The target is a peptidase C39 domain-containing protein from Rothia.

Target sequence: MKRLPVIKQLTATGCGAACLAMMAKSLGIKLSYAEAAEVCSPGRDGVNALTILKGAQQLGMRGRGLRVEVDSFTALELPVILHWGFNHFVVLEKWNGANGTIVDPNHGRRRVDWEEVDSKFTGVCMQK

Starting antibody Fv: VH: QVQLKESGPGLVAPSQSLSITCTVSGFSLAPYSVHWVRQPPGKGLEWLGMMRSKSSNEYNSALKSRLSISKDNSKSQVFLKMNSLQTDDTAMYYCASYVWEYDKDHMYWGQGTSVTVSS VL: DIVMTQSPSSLAMSVGQKVTMNCKSSQSLFFSQLKKNFLAWYQQKPGQSPKLLIYFASNRESGVPDRFIGSGSGTDFTLTISSVEAEDLADYFCQQRLTRKMTFGGGTKVEIK

Predicted structure:
């Protein structure tokens, strides 16, 4: 499986659009950050999970929101968008049951362990 | 179709332990959360806990010291264990599966299993 | 933990009357990421498991008659039966599904006179 492109957010509220653009590229859909931002209709308040899901569906992706636990990640078709901390989104690229790789629109690609994911992941994920 | 079925001992003596098995069919257990709920006779519903992982499961605060929830994904089973039973633990015990997708969430209940705590 | 309080604890109505019951949560059930209130209503008839009536505060579950109407937001929610029928004799419970520790209201018993 090819690695995702790293797409960084251009504004403090652009993390969702960046994640959507990365997810679209994983499906071979050519989508810039700016186009993703338009599809999500972000305003000053940013993108929420609902607007990401609706944006994905507008692009012809299936777009499926789920509430899951970290121990269920091995059953998910990756990559997926994770709702992270208070109001952030990251893409989970790989997961082996204990450790994984995220692409964070704010900080780039990095490794994560179970404890950090359990602490930061809110339970809401979005599948392509 | 999603189905859940509880299997438990029926009658348990005071001070003993309760073990109930929830068997899930009609889908893979892994993407759904499973919750335990009980209902004493003539009373309301009381949430007991849910399966996350062994070290981070969520439990009803008042019952936490007596509860343990575990699972076996290969058998599509979730287990409830409760220690130090007393007569006021007499109740109908349910397992329920919860998921939300898009603009809908779902809660699938088992039929329940009756547990009586009596000498 | 989110405390759910229901009122009244019981009521008796004649067939055809409007039934209104309330559910109040100790914290807002509004989830800004989906713009939904994570509040459900159940019907429980004697000897039966709870049956889902309403999810996301106002959405009827498939097969639930139009007379069951959920409304409200934030911390204050209402279940209305617009014209009660004899078969609606049951206990009614609200449940919050916002947090992992899902909690239930104490219930409202509806009796038919």

Every structure and binding outcome here is predicted by computation, not measured.

With S53T in the heavy chain (HC, with LC for the light chain, each numbered sequentially), the binder is predicted to hold the target about as tightly as before. This CDR-H2 serine rests against target W114, whereas threonine leans on target D71. HC Y102 picks up a backbone hydrogen bond to target G65, while HC M50 and LC R100 stop packing against target E69. The trades seem to cancel, and the starting design remains the incumbent.

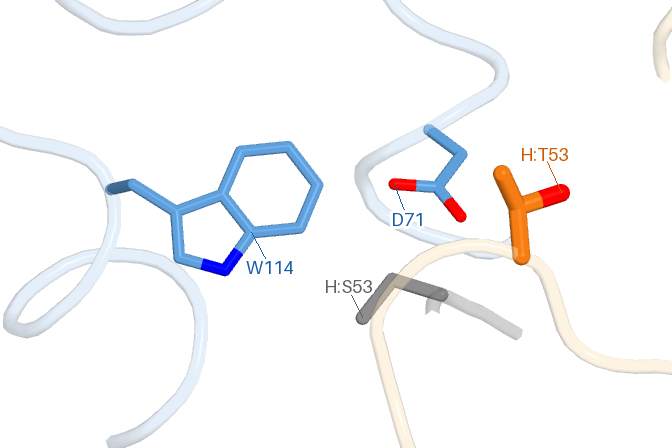
HC S53T beside target D71 and W114, with the old side chain gray, the new one orange and target residues blue. Dashes in these pictures mark polar contacts in a single prediction; the text goes by what most predictions agree on, which may be fewer bonds.

The next mutant combines HC Y98T, LC F31Q and LC R100N, and its predicted affinity falls far below the incumbent's. Beforehand, LC F31 covers target V124, LC R100 forms a salt bridge with target E69, and HC Y98 only grazes target R67. The mutant cannot be placed reliably on the target. Giving up both a hydrophobic contact and a charge pair is a plausible cause, but the blame cannot be divided.

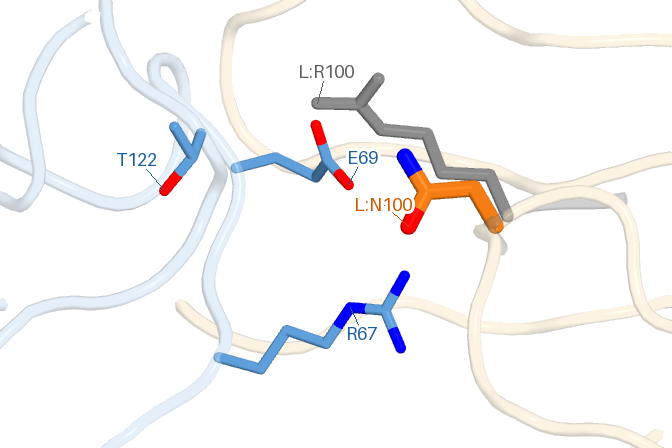
LC R100N, overlaid on the incumbent's pose, near target R67, E69 and T122.

Should HC S55R be made, recognition of the target is expected to improve. The CDR-H2 serine has no lasting contact, but arginine is long enough to lie against target W114 and form a salt bridge with target E115. Elsewhere, HC Y102 gains the backbone bond to target G65 and HC M50 leaves target E69. Reaching an unused acidic residue probably explains the gain, and this mutant becomes the incumbent.

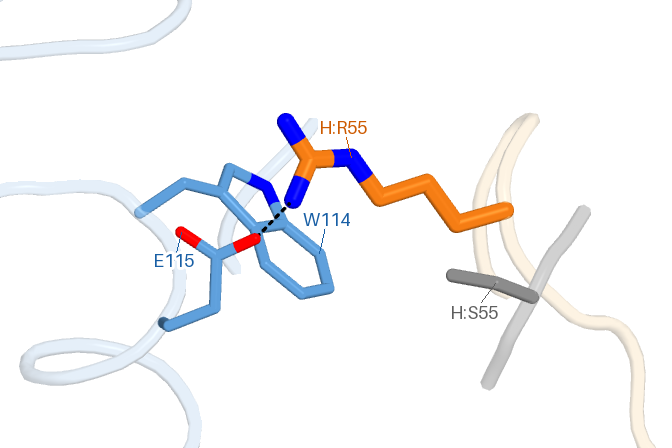
HC S55R with target W114 and E115.

HC P31V plus HC S53R likely makes a looser binder than the incumbent, by prediction. Valine, like proline, only brushes target V68, S72 and A75, adding a faint touch on L76. The arginine swaps serine's contact with target W114 for packing and a backbone hydrogen bond at target D71. These contacts do not explain the drop, and neither mutation is kept.

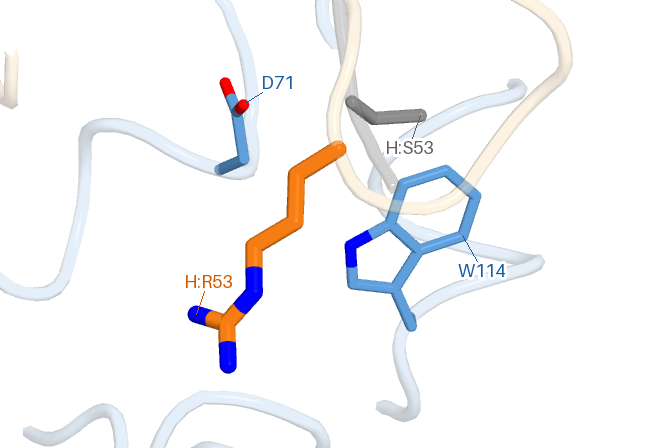
HC S53R with target D71 and W114.

With HC R52E and HC Y102W, the modelled binder holds the target far less tightly. HC R52 pairs with target E69 and D118, whereas glutamate, despite making hydrogen bonds, puts a negative charge beside target E69. In CDR-H3, tryptophan keeps target L53 and Q57 and adds K54, but loses L50 and the backbone bond to G65. HC R55 also switches from target E115 to D71, and HC K54 loses its bond to that aspartate. Charge repulsion is the obvious suspect, though the tryptophan may contribute.

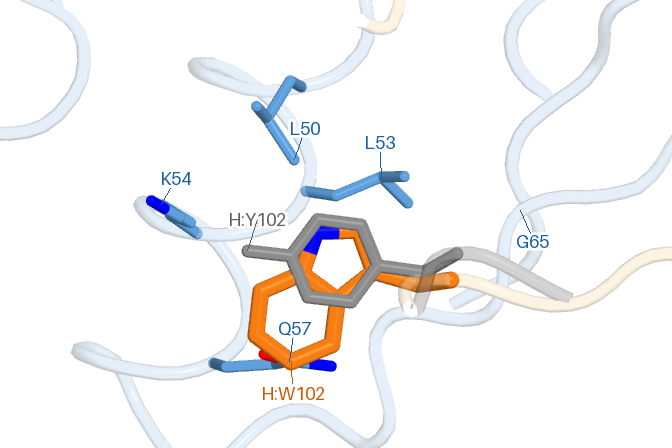
HC Y102W among target L50, L53, K54, Q57 and G65.

For the LC Q33M and LC K35V mutant, computed affinity decreases relative to the incumbent. LC Q33 anchors CDR-L1 through hydrogen bonds to target N87 and the backbone of target A49 and L50. Methionine still packs there but keeps only the main-chain bond to A49. Valine gives up lysine's salt bridge to target D45 and most of its contact with target L50, and LC L34 slips off target A49. Losing glutamine's polar network may well matter, although it is not tested alone.

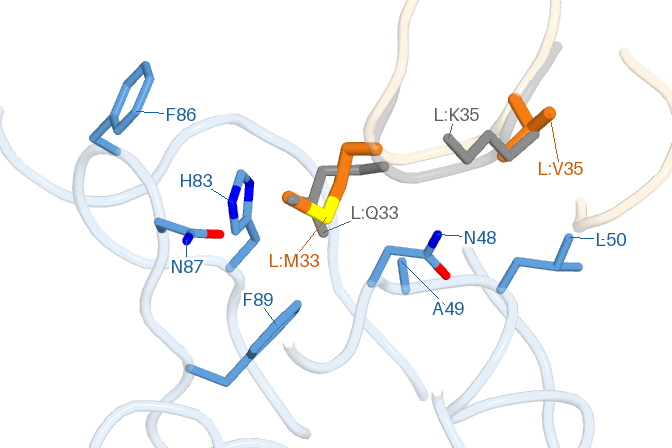
LC Q33M and LC K35V near target N48, A49, L50, H83 and N87.

Should HC E101Q, LC Q33Y and LC F38E be made together, predicted recognition deteriorates sharply. In the incumbent, HC E101 pairs with target R64, LC Q33 bonds to the target backbone, and LC F38 lies against target R67. No trustworthy pose emerges for the mutant, so its contacts are unknown. Neutralizing the acid, replacing the amide with a bulky ring and removing the phenylalanine could each hurt.

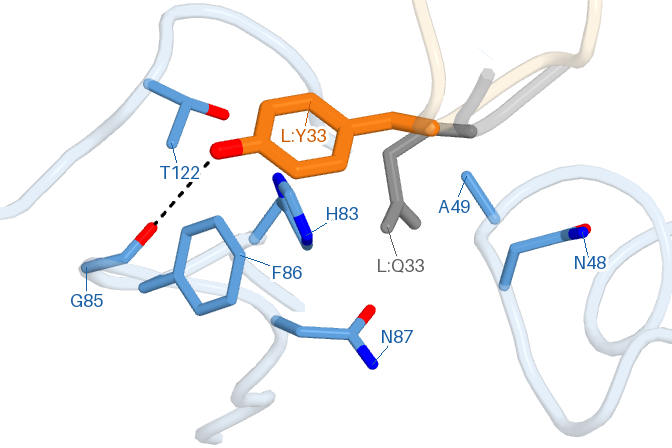
LC Q33Y near target N48, A49, H83 and N87.

HC P31L with LC K35Q is predicted to make a tighter binder than the incumbent. Where proline hardly reaches the target, leucine settles against target V68, A75 and L76 and makes a backbone hydrogen bond with S72. HC Y32 also gains a hydrogen bond to target R64. LC Q35 stays on target L50 without the salt bridge to D45, so that bridge looks dispensable. Better coverage of a hydrophobic patch is a reasonable reading, though neither mutation is isolated. Both carry forward.

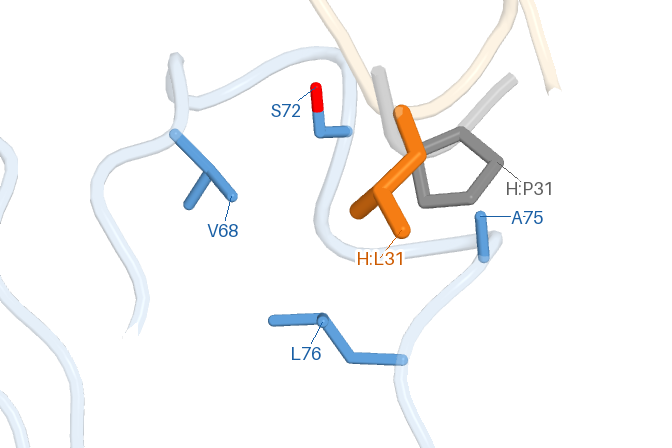
HC P31L with target V68, S72, A75 and L76.

With HC Y102I, the binder appears in the model to bind about as tightly. Isoleucine retains tyrosine's packing on target L50 and L53 and its backbone bond to G65. Contact with target Q57 goes, as does that between HC W100 and target V124. This suggests the position needs hydrophobic contact and backbone pairing more than an aromatic ring. The incumbent keeps its tyrosine.

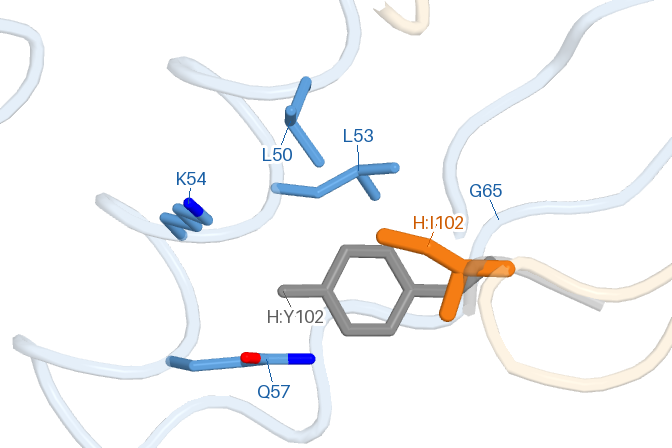
HC Y102I among target L50, L53, K54, Q57 and G65.

Put HC A30N, HC S56E and HC D103E on the binder, and predicted affinity decreases. HC N30 keeps alanine's backbone bond to target S72, HC E56 stays as unengaged as the serine, and HC E103 just reaches target Q57. HC R55 gains a salt bridge to target D118, but HC L31 loses packing on target L76 and HC R52 on target E69. Extra negative charge in CDR-H2 may suit this acidic surface poorly, but the contacts give no clear answer.

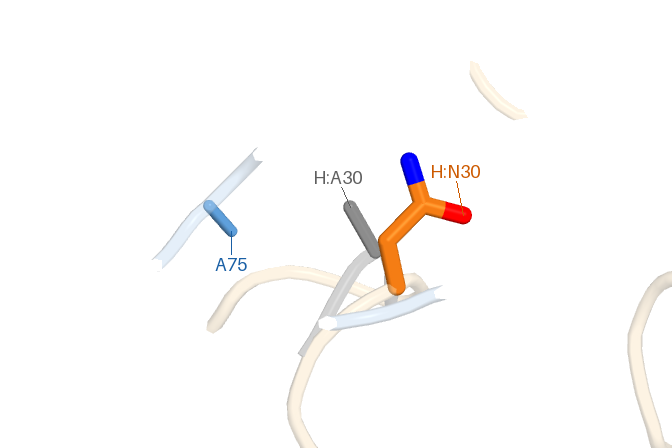
HC A30N beside target A75.

Should HC E101S, LC Q33F and LC R97D be made, recognition is expected to deteriorate badly. Serine loses glutamate's salt bridge to target R64 and its packing on L66. Phenylalanine sits against target N48, A49, H83 and F89 with none of glutamine's hydrogen bonds. Its neighbors shift too: LC L34 moves from target A49 to V124, while LC F31 leaves target V124 and LC Q35 leaves target L50. LC D97 preserves the backbone bond to target R67, so the lost polar contacts at the other positions are the likelier culprits.

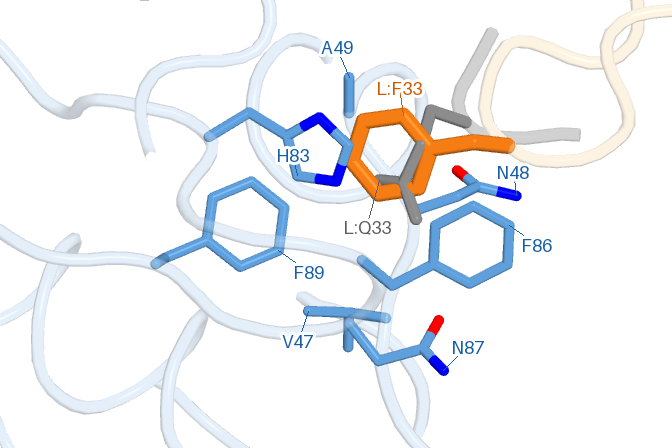
LC Q33F near target N48, A49, H83 and F89.

HC S53T with HC K54R leaves the modelled binder neither noticeably tighter nor looser. Threonine moves the contact from target D71 to W114. Arginine keeps lysine's backbone bond to target D71 and adds a salt bridge to it, packing on target D71 and W114, and a hydrogen bond to the target G97 backbone. The richer contacts bring no evident benefit, so the incumbent stands.

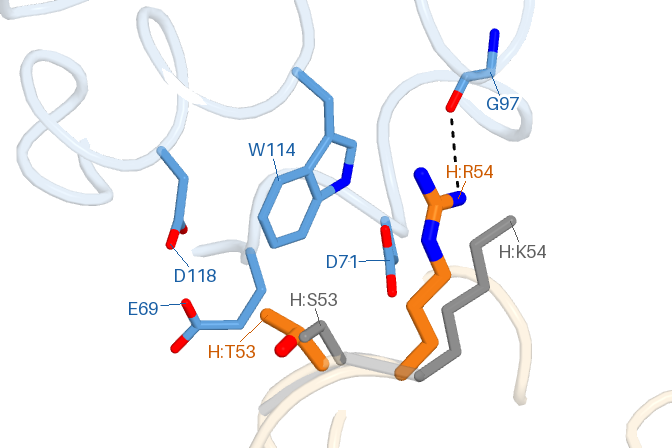
HC K54R and HC S53T near target D71, G97 and W114.

With HC R52H and HC S53F, the binder is predicted to bind far less tightly. The incumbent's arginine bridges target E69 and D118, and its serine tucks against target D71, but the mutant finds no convincing binding position. Histidine is shorter and mostly uncharged, so it probably cannot sustain those bridges, and phenylalanine may crowd the loop.

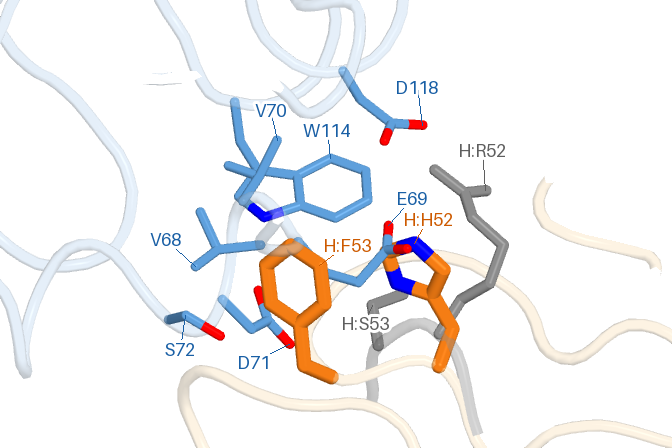
HC R52H and HC S53F, overlaid on the incumbent's pose, near target E69, D71, W114 and D118.

For HC E101P with LC F31V, computed affinity drops far below the incumbent's. The glutamate had engaged target R64 and L66, and the phenylalanine target V124. The mutant's placement is too uncertain to read new contacts from. Proline removes the charge and may distort CDR-H3, while valine has less reach than the ring it replaces, so either could be responsible.

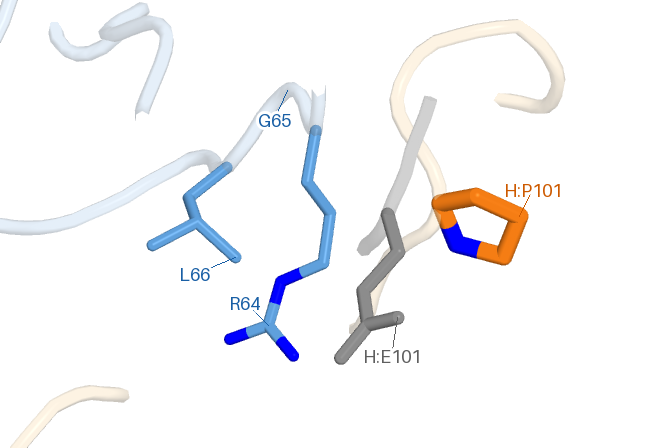
HC E101P with target R64, G65 and L66.

Should HC K54R, HC W100Q and LC L34F be made, recognition is predicted to improve. HC R54 again adds contacts with target D71, G97 and W114. Tryptophan had packed against target R67 and V124, whereas HC Q100 stays on R67 and hydrogen bonds to it, including backbone to backbone. LC F34 extends leucine's contact with target A49 across G65, L66 and V124.

Around them, HC R55 pairs with target D118, and HC E101 and HC Y102 add packing on target R64 and G65, respectively. HC L31 loses its hold on target S72 and L76, and HC Y32 its bond to target R64. Since HC K54R brought no gain alongside HC S53T, the other mutations may matter more, with phenylalanine perhaps covering surface that tryptophan vacates. All three are kept.

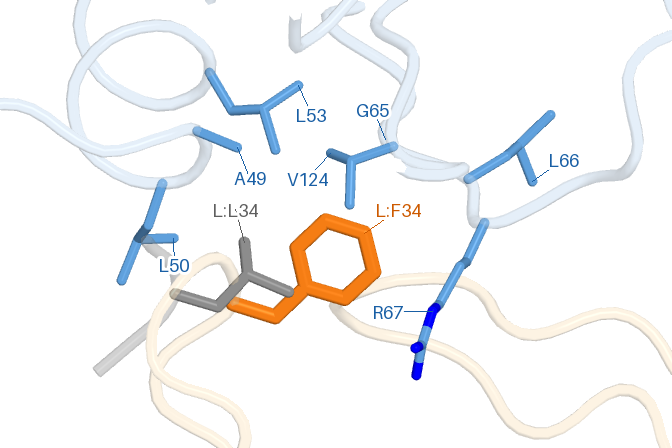
LC L34F near target A49, G65, L66 and V124.

That mutant is the best design overall, with a confidently modelled interface and far better predicted binding than the start. It carries HC P31L, K54R, S55R and W100Q, plus LC L34F and K35Q.

Final sequence: VH: QVQLKESGPGLVAPSQSLSITCTVSGFSLALYSVHWVRQPPGKGLEWLGMMRSRRSNEYNSALKSRLSISKDNSKSQVFLKMNSLQTDDTAMYYCASYVQEYDKDHMYWGQGTSVTVSS VL: DIVMTQSPSSLAMSVGQKVTMNCKSSQSLFFSQFQKNFLAWYQQKPGQSPKLLIYFASNRESGVPDRFIGSGSGTDFTLTISSVEAEDLADYFCQQRLTRKMTFGGGTKVEIK

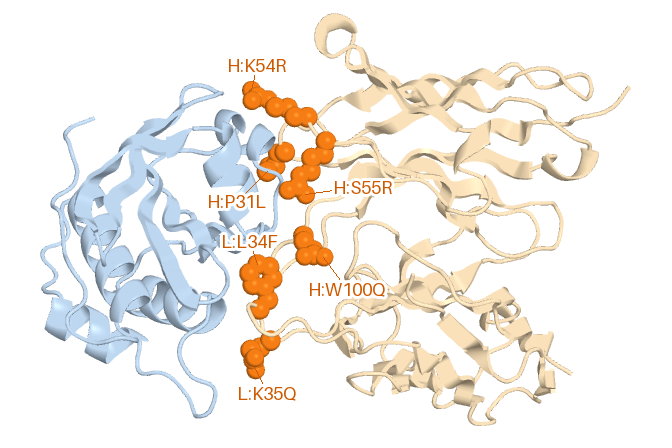
The final complex, with the target pale blue, the binder pale orange and side chains that differ from the start as orange spheres.

The predictions favor a positively charged CDR-H2, with arginines at HC 52, 54 and 55 facing target E69, D71 and D118, supported by LC R100 at target E69. Along the target strand from R64 to R67, they favor an acid at HC 101 and backbone pairing from HC 100 and 102, with glutamine at the former and tyrosine or isoleucine at the latter. Hydrophobic side chains suit the flanks: phenylalanines at LC 31 and 34 over target V124, and possibly leucine at HC 31, although its contacts fade in the final model. LC 33 does best as glutamine, bonded to the backbone of target A49 and L50.

They disfavor removing the charge at HC 52 or HC 101, putting hydrophobic residues at LC 33, losing the ring at LC 31 and placing large side chains at HC 53. Each of those warnings comes from combined mutations, so it is a pattern across mutants and not a verdict on one residue.